Designing a minibinder against an ESX-1 secretion-associated protein

The target was an ESX-1 secretion-associated protein from Mycobacteriales, or possibly one domain of it, and the binder was a miniprotein of 77 residues.

Target sequence: MTSPKDQTPQQQDRYEIFNRNRTIGVSTVPGGAVNGVFLHESVRQMNERNLTREILSVASVASMRGRLGVRERMEAAAAANGTTVPASAFEVLPDAPTAEQYEQYKRETLRY

Starting design: MSRRRFARVLLRALFEILMNSGTAGEFRLRIPDRDDRIFSRTVDLSKHMESAASGSDREVFARTLRDMLDEIFDEFR

Structure prediction before any mutation:
């Protein structure tokens, strides 16, 4: 079992998302690009349609986590300079969610 | 499911993921076998993704991904 999500010190720019029973994992970088997929052997017991849907669901959440990561980095940089990021900056970027939007999406999509 | 069906599911799902979300260069696929060993393959897909993104032949990218999975499953036994 890896460290808590999004806290690996050497890889601060990497996000790992797993389904509830941790048989499917997807990792992304800031912005949502995928750099890894993990499948436990037990997924071969799943129905093909369910496996496909579950993989895509985990990947969708991991991609959204990566987009949140860009927002987090922008907000941290602005705070370091004593400013804030204007809301309009997020309207022109690829859909960069808030943490609350991400957590709700994750809960609904992965059925935690 | 059979190994052939599993490979088909993986191909479809990975193609969808990579076309929709992109890859960060090196891509690692980890599939533990049923004897609790971990089979792992790291593939550099950045050149192939750049071709697909630039409007080059998507069929070439899909074939490359299929060939990667075929190689992995030959080693997955």
């Amino acid at each position: 079992m890896t460290s808590p999500k999004d806290q690996t010190p050497q890889q601060q720019d990497r996000y790992e998302i797993f389904n509830r029973n941790r048989t499917i994992g997807v990792s992304t970088v800031p912005g949502g690009a995928v750099n890894g997929v993990f499948l436990h052997e037990s997924v071969r017991q799943m129905n093909e349609r369910n496996l496909t849907r579950e993989i895509l669901s985990v990947a969708s959440v991991a991609s959204m986590r990566g987009r949140l990561g860009v927002r987090e980095r922008m907000e941290a940089a602005a705070a370091a300079n004593g400013t804030t990021v204007p809301a309009s900056a997020f309207e022109v970027l690829p859909d960069a969610p808030t943490a609350e939007q991400y957590e709700q999406y994750k809960r609904e999509t992965l059925r935690y | 499911m059979s190994r052939r069906r599993f490979a088909r599911v993986l191909l479809r799902a990975l193609f969808e993921i990579l076309m929709n979300s992109g890859t960060a260069g090196e891509f690692r696929l980890r599939i533990p076998d049923r004897d609790d060993r971990i089979f792992s393959r790291t593939v550099d897909l950045s050149k192939h993704m750049e071709s697909a993104a630039s409007g080059s032949d998507r069929e070439v990218f899909a074939r490359t991904l299929r060939d990667m999975l075929d190689e992995i499953f030959d080693e997955f036994r």

All structures and binding outcomes described here are computational estimates, and none was measured.

The starting design met the target with a helix and a strand. The binder's first helix lay along a helical surface of the target, with binder F6, V9, A13 and I17 facing a largely nonpolar track that included target V43, L51, I55, L56 and A59. Near the start of that helix, binder R5 and R8 formed salt bridges with target E48. The binder's first strand ran beside a target strand, with backbone hydrogen bonds from binder R28 and R30 to target N35, V37 and L39. Binder L10, L14, F27 and L29 covered nonpolar parts of the same target strand.

Each variant was made from the running best, initially the starting design, and compared with it. Mutation positions always refer to the binder.

Variant 1. Changing F to R at position 6 and V to P at position 9, both in the first helix, was predicted to make binding far worse. Binder F6 had rested among target L39, V43, R44 and L51, and binder V9 against target E48, L51 and T52. The variant could not be placed reliably on the target. Arginine would bring a positive charge into a mostly nonpolar site beside target R44, while proline tends to disrupt a helix. Either could have been responsible, and both were discarded.

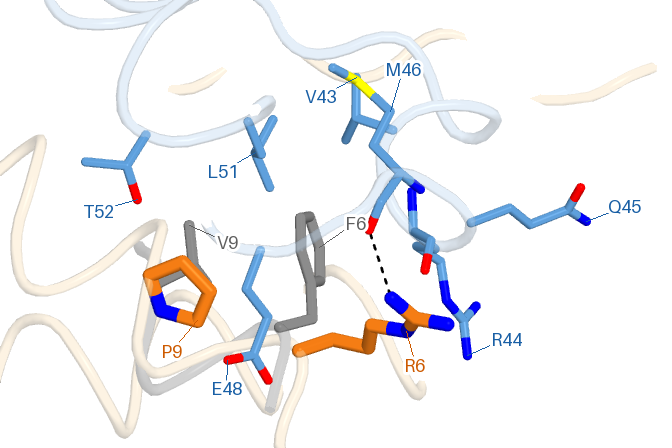
F to R at position 6 and V to P at position 9 near target V43, R44, E48, L51 and T52, with old side chains in gray, new ones in orange and target residues in blue. The close-ups each come from a single predicted structure, whose polar contacts are dashed; the text counts only contacts that most of the models share.

Variant 2. The mutation F to Y at position 27, in the first strand, had a strongly negative predicted effect. Binder F27 had lain across target V34, N35, G36 and V37, where the glycine lets a ring come close to the backbone. With tyrosine, no dependable binding arrangement emerged. The only addition was a hydroxyl group, which suggests that this site had no room for it or no hydrogen-bonding partner to offer. Phenylalanine stayed.

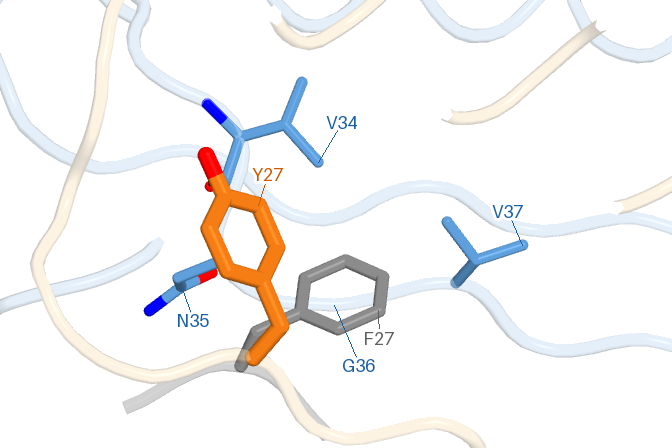
F to Y at position 27, beside target V34, N35, G36 and V37.

Variant 3. With F to A at position 6 alone, the design was predicted to bind far worse. The ring of binder F6 had reached from the first helix to both target L39, on the strand, and target V43, R44 and L51, on the helical surface. Alanine is too short to fill that space, and the position of the binder became uncertain. Since alanine suits a helix well, lost nonpolar packing was the likely cause. The mutation was rejected.

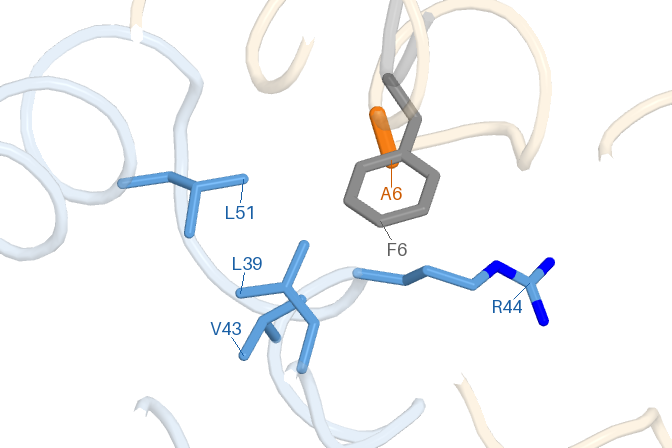
F to A at position 6, among target L39, V43, R44 and L51.

Variant 4. Two mutations in the first helix, A to K at position 13 and E to I at position 16, together gave a large drop in predicted binding. Binder A13 had sat against target I55, whereas binder E16 only grazed target L56. No trustworthy model of the complex resulted. A long, charged lysine may have been hard to fit where a methyl group met a nonpolar surface, but the isoleucine could also have contributed. Neither was kept.

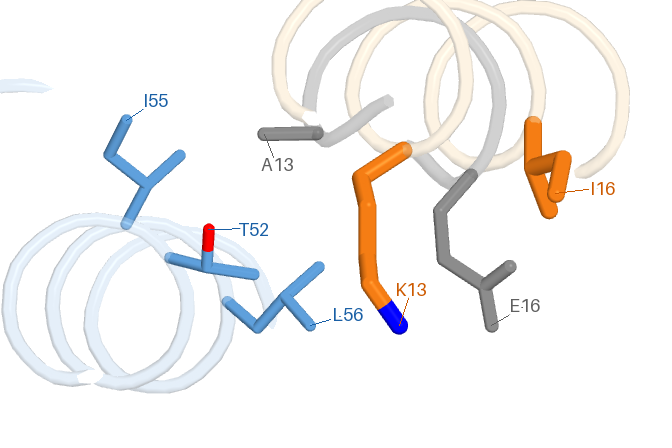
A to K at position 13 and E to I at position 16, near target T52, I55 and L56.

Variant 5. Replacing R with N at position 8, in the first helix, left predicted binding about the same. The salt bridge from binder R8 to target E48 disappeared, and the shorter, neutral asparagine made no lasting contact with the target. That ion pair was apparently dispensable, perhaps because water competes for such charges or because binder R5 also paired with target E48. With nothing gained, the running best kept its arginine.

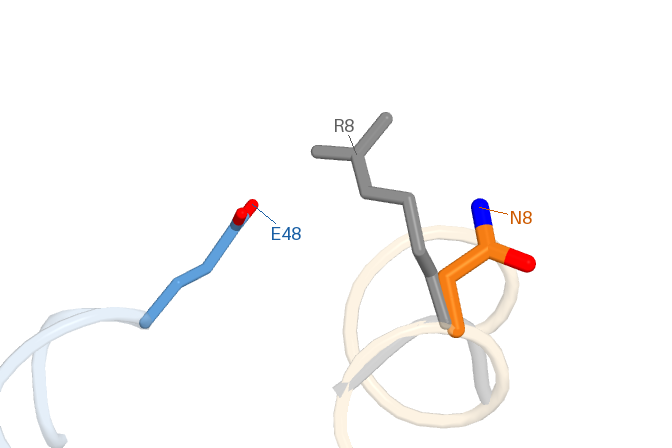
R to N at position 8, with target E48.

Variant 6. The predicted effect of A to G at position 13 was strongly negative. Glycine removed the methyl group that had touched target I55, and the binder no longer had a well-defined placement. Glycine also makes a helix more flexible, so the damage could have come from poorer packing, a less stable first helix, or both. Small as it was, the alanine seemed to matter, and it was retained.

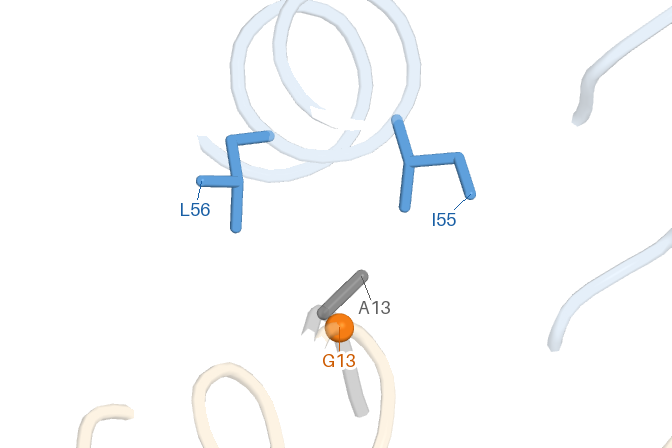
A to G at position 13, next to target I55 and L56.

Variant 7. Combining F to R at position 6 with L to M at position 29 gave a design predicted to bind far worse. Binder F6 again gave up its place among target L39, V43, R44 and L51, while in the first strand a more flexible side chain replaced the leucine that had met target V37. The modelled complex was unreliable. Given variant 3, losing the phenylalanine may have been enough, so little could be learned about methionine at position 29. Both mutations were dropped.

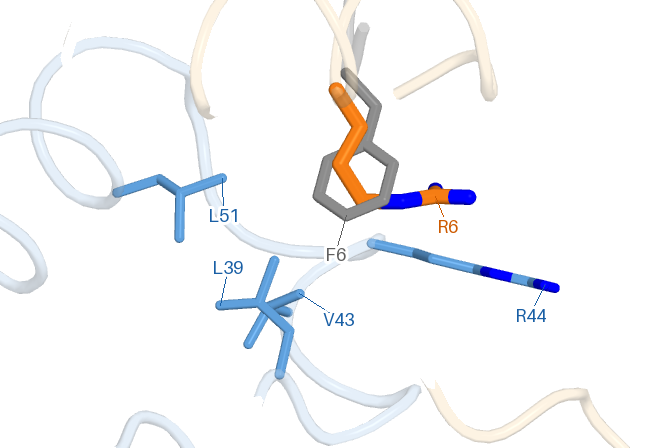
F to R at position 6, with target L39, V43, R44 and L51.

Variant 8. Predicted binding fell steeply with F to Q at position 6 and A to G at position 13. These mutations in the first helix put a polar amide where the ring had met target L39, V43 and L51, and took away the methyl group facing target I55. No convincing arrangement was found. The glycine had already been very damaging alone, so the effect of glutamine could not be separated. The running best was unchanged.

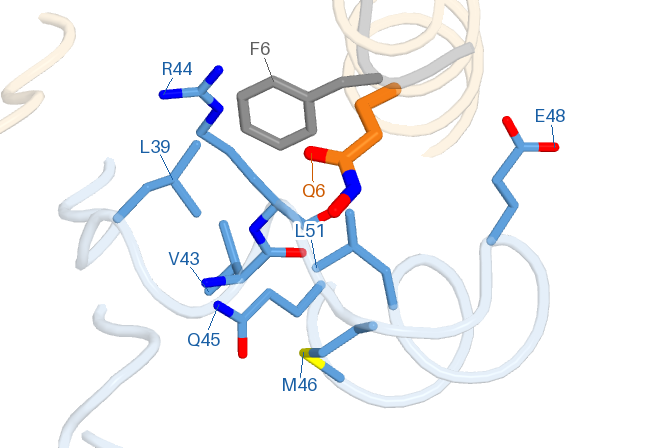
F to Q at position 6, near target L39, V43, R44, E48 and L51.

Variant 9. The pair R to Y at position 5 and L to F at position 29 was predicted to bind far worse. In the first helix, binder R5 had lain against target E48 and paired with its charge; in the first strand, binder L29 had touched target V37. The variant had no reliable position from which to read new contacts. A rigid aromatic ring may have fitted poorly at either site, but the result did not reveal which. Neither mutation was adopted.

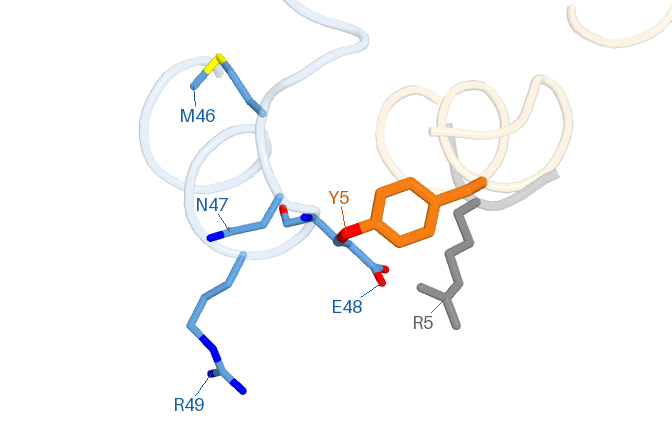
R to Y at position 5, near target M46, N47, E48 and R49.

Variant 10. Changing A to I at position 52, in the second helix, and E to D at position 75, in the third, had a positive predicted effect. Neither position made steady contact with the target before or after. Elsewhere, binder I31 and P32 gained contact with target L39 and binder D36 formed a salt bridge with target R44, while the bridge from binder R8 to target E48 was lost. The mutations may have subtly altered how the binder's fold presented its strand, although the contacts gave no direct explanation and neither mutation could be credited alone. This variant became the running best.

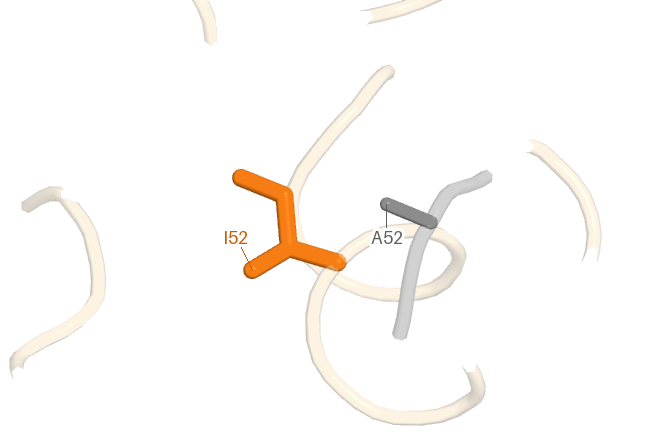
A to I at position 52, with no target residue close enough to be drawn.

Variant 11. With R to E at position 3 and R to T at position 5, both early in the first helix, the design was predicted to bind better. Binder R3 had made only glancing contact with target R44, a residue of like charge, and the new glutamate formed a salt bridge with it. Binder T5 still lay against target E48, without the former ion pair, and binder M1 lost its contact with that glutamate. Turning a possible repulsion into an attraction was a plausible source of the gain, though the mutations were not tried separately. Both were carried forward.

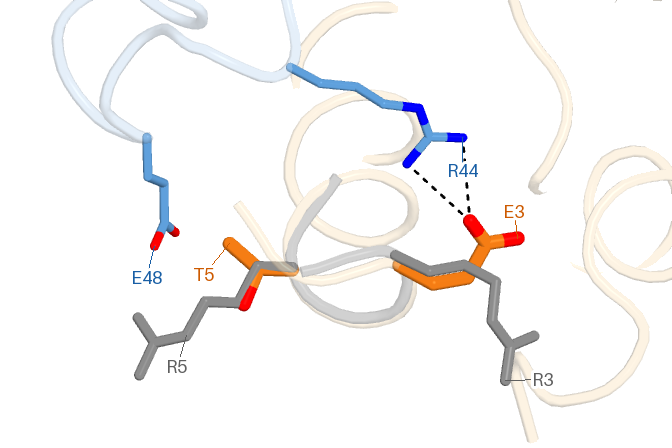
R to E at position 3 and R to T at position 5, with target R44 and E48.

Variant 12. The mutation L to M at position 18, in the first helix, was predicted to weaken binding. Binder L18 had just brushed target V34, and methionine made no persistent contact with the target. So marginal a contact hardly explained the result, though the branched leucine may also have supported the binder's own packing better than a flexible methionine. Leucine was kept.

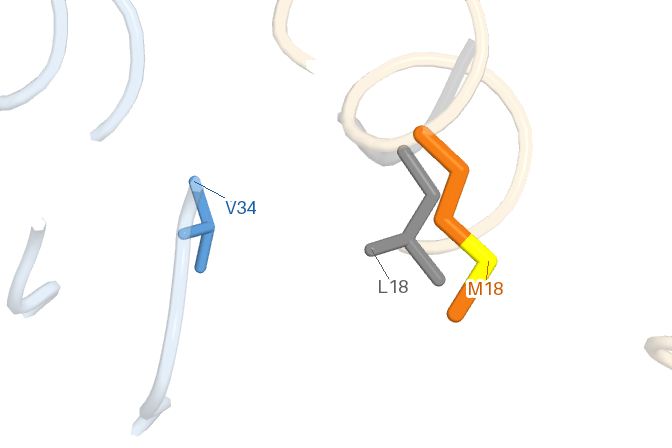
L to M at position 18, near target V34.

Variant 13. For R to Y at position 28, in the first strand, the predicted effect was negative. Binder R28 had been close to the like charge of target R14, and tyrosine removed that pairing while preserving the backbone hydrogen bonds to target N35 and V37. The contacts therefore did not account for the loss, and relieving an apparent repulsion was no guarantee of improvement. Arginine remained.

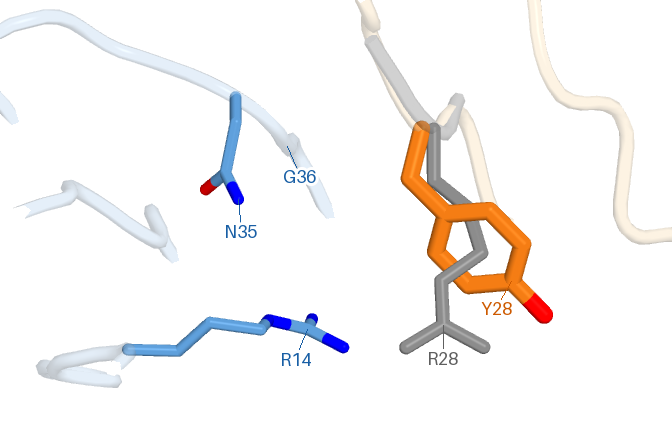
R to Y at position 28, with target R14, N35 and G36.

Variant 14. Shortening I to A at position 17, in the first helix, gave a variant predicted to bind worse. Binder I17 had fitted against target V34 and A59, whereas alanine only skimmed those residues and target L56. Binder A13 gained contact with target T52 and binder L18 with target V34, while binder D36 lost contact with target E41. The new contacts apparently could not make up for the missing nonpolar bulk, and the isoleucine stayed.

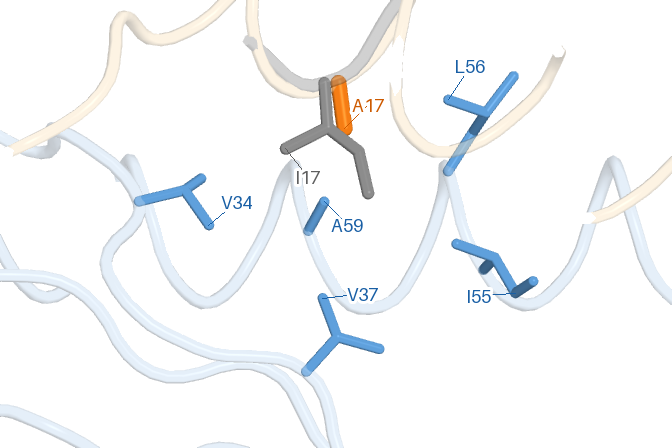
I to A at position 17, among target V34, V37, I55, L56 and A59.

Variant 15. Predicted binding declined with L to M at position 14, in the first helix, and I to V at position 31, in the first strand. Binder L14 had rested on target V37, a contact that methionine did not sustain. Binder V31 still reached target L39, as isoleucine had, but a hydrogen bond from binder S21 to target S63 disappeared. Poorer coverage of target V37 was a reasonable explanation, though the smaller valine may have shared the responsibility. Both mutations were set aside.

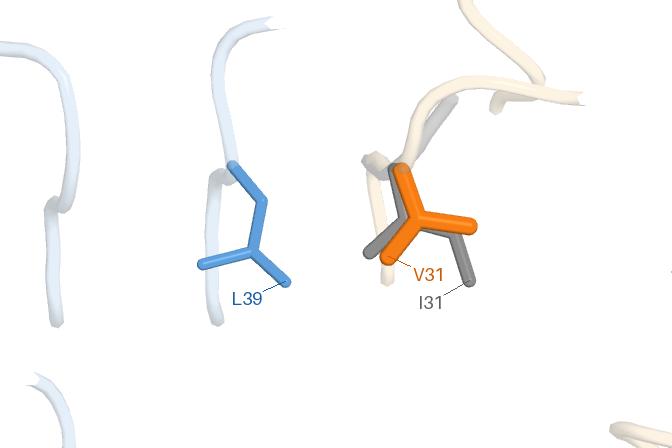
I to V at position 31, beside target L39.

Variant 16. Changing P to E at position 32, in the first strand, was predicted to improve binding. Binder P32 had touched target L39 and E41. The glutamate instead lay against target F38 and H40, and its backbone formed hydrogen bonds with target L39 and E41. Proline has no backbone NH to donate, so replacing it probably allowed the strands to pair further, a benefit that need not depend on the negative charge.

Other contacts shifted too. Binder R30 gained a salt bridge with target E16, binder L18 settled against target V34, and binder M1 gained a hydrogen bond with target R44. Contacts were lost between binder V9 and target T52, binder S21 and target S63, and binder I31 and target L39. This variant became the running best.

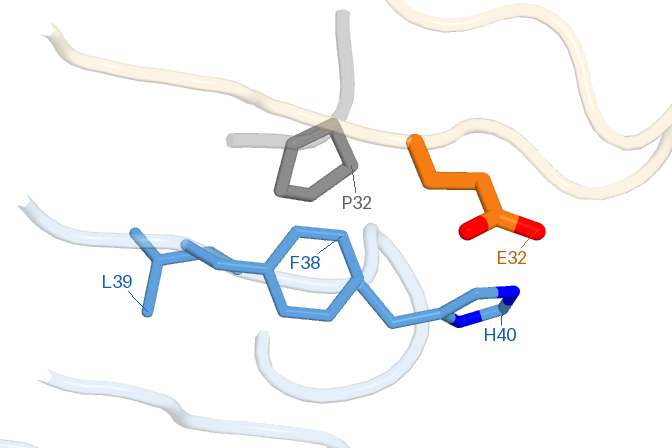
P to E at position 32, with target F38, L39 and H40, and the old binder laid onto the new pose.

Variant 17. Together, L to Y at position 10 and E to M at position 32 had a strongly negative predicted effect. In the first helix, binder L10 had touched target L39, and the larger tyrosine reached target V37 as well. In the strand, binder M32 kept the glutamate's contacts with target F38 and H40 and its backbone bonds to target L39 and E41. Binder M1 lost a hydrogen bond with target R44 and its contact with target L51. The preserved strand pairing cast suspicion on the tyrosine, whose bulk and hydroxyl may have disturbed the helix's fit, but a role for the methionine could not be excluded. Neither was kept.

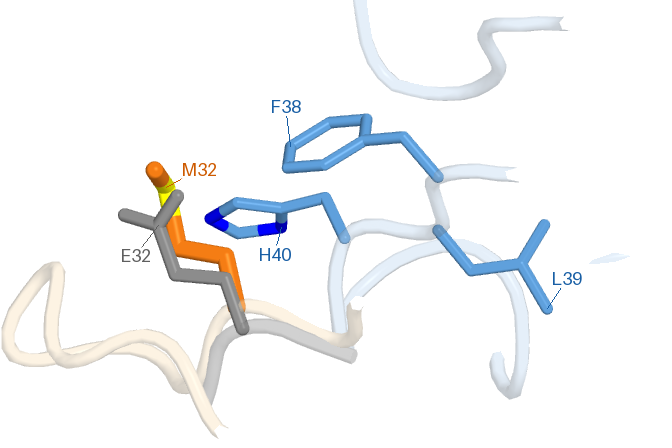
E to M at position 32, with target F38, L39 and H40.

The best design overall was variant 16. It carried R to E at position 3, R to T at position 5, P to E at position 32, A to I at position 52 and E to D at position 75, and was predicted to bind far better than the starting design.

Final design: MSERTFARVLLRALFEILMNSGTAGEFRLRIEDRDDRIFSRTVDLSKHMESIASGSDREVFARTLRDMLDEIFDDFR

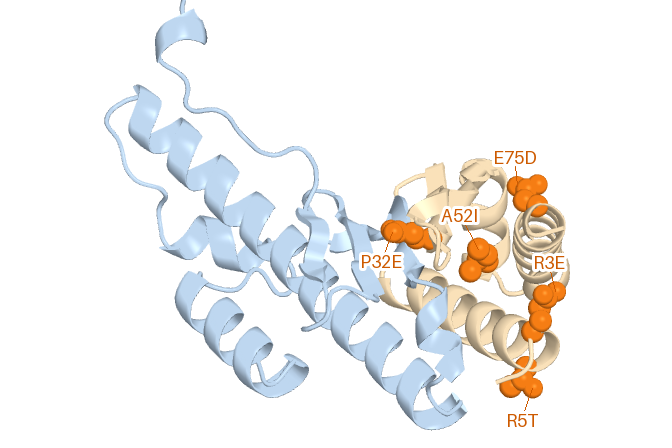
The whole final complex, with the target in pale blue, the binder in pale orange and the side chains that differ from the start as orange spheres.

The final interface was modelled with confidence. Binder D33 and R34 continued the contact along target H40 and E41, and binder R8 again paired with target E48. The salt bridge from binder E3 to target R44 was not among the final contacts, so that interaction remained tentative.

Against this target, the predictions favor a binder with closely fitted nonpolar side chains. The clearest preferences are phenylalanine at binder position 6, among target L39, V43, R44 and L51; phenylalanine at position 27, over target V34 to V37; alanine at position 13, against target I55; and a substantial aliphatic residue such as isoleucine at position 17, by target V34 and A59. Leucine is preferred to methionine at position 18. Valine at position 9 and leucine at positions 10, 14 and 29 are sensible to retain, although they were changed only alongside other residues.

The predictions also favor backbone pairing along the target strand from N35 to E41, with arginine rather than tyrosine at binder position 28 and a residue able to donate a backbone hydrogen bond, here glutamate, at position 32. Salt bridges to target E48 appear less important, and glutamate at position 3 with threonine at position 5 is favored over the original arginines. The changes to avoid are trimming the side chains at positions 6, 13 or 17, adding a hydroxyl at position 27 and, on less direct evidence, placing proline within the first helix or charged or oversized groups on its nonpolar face.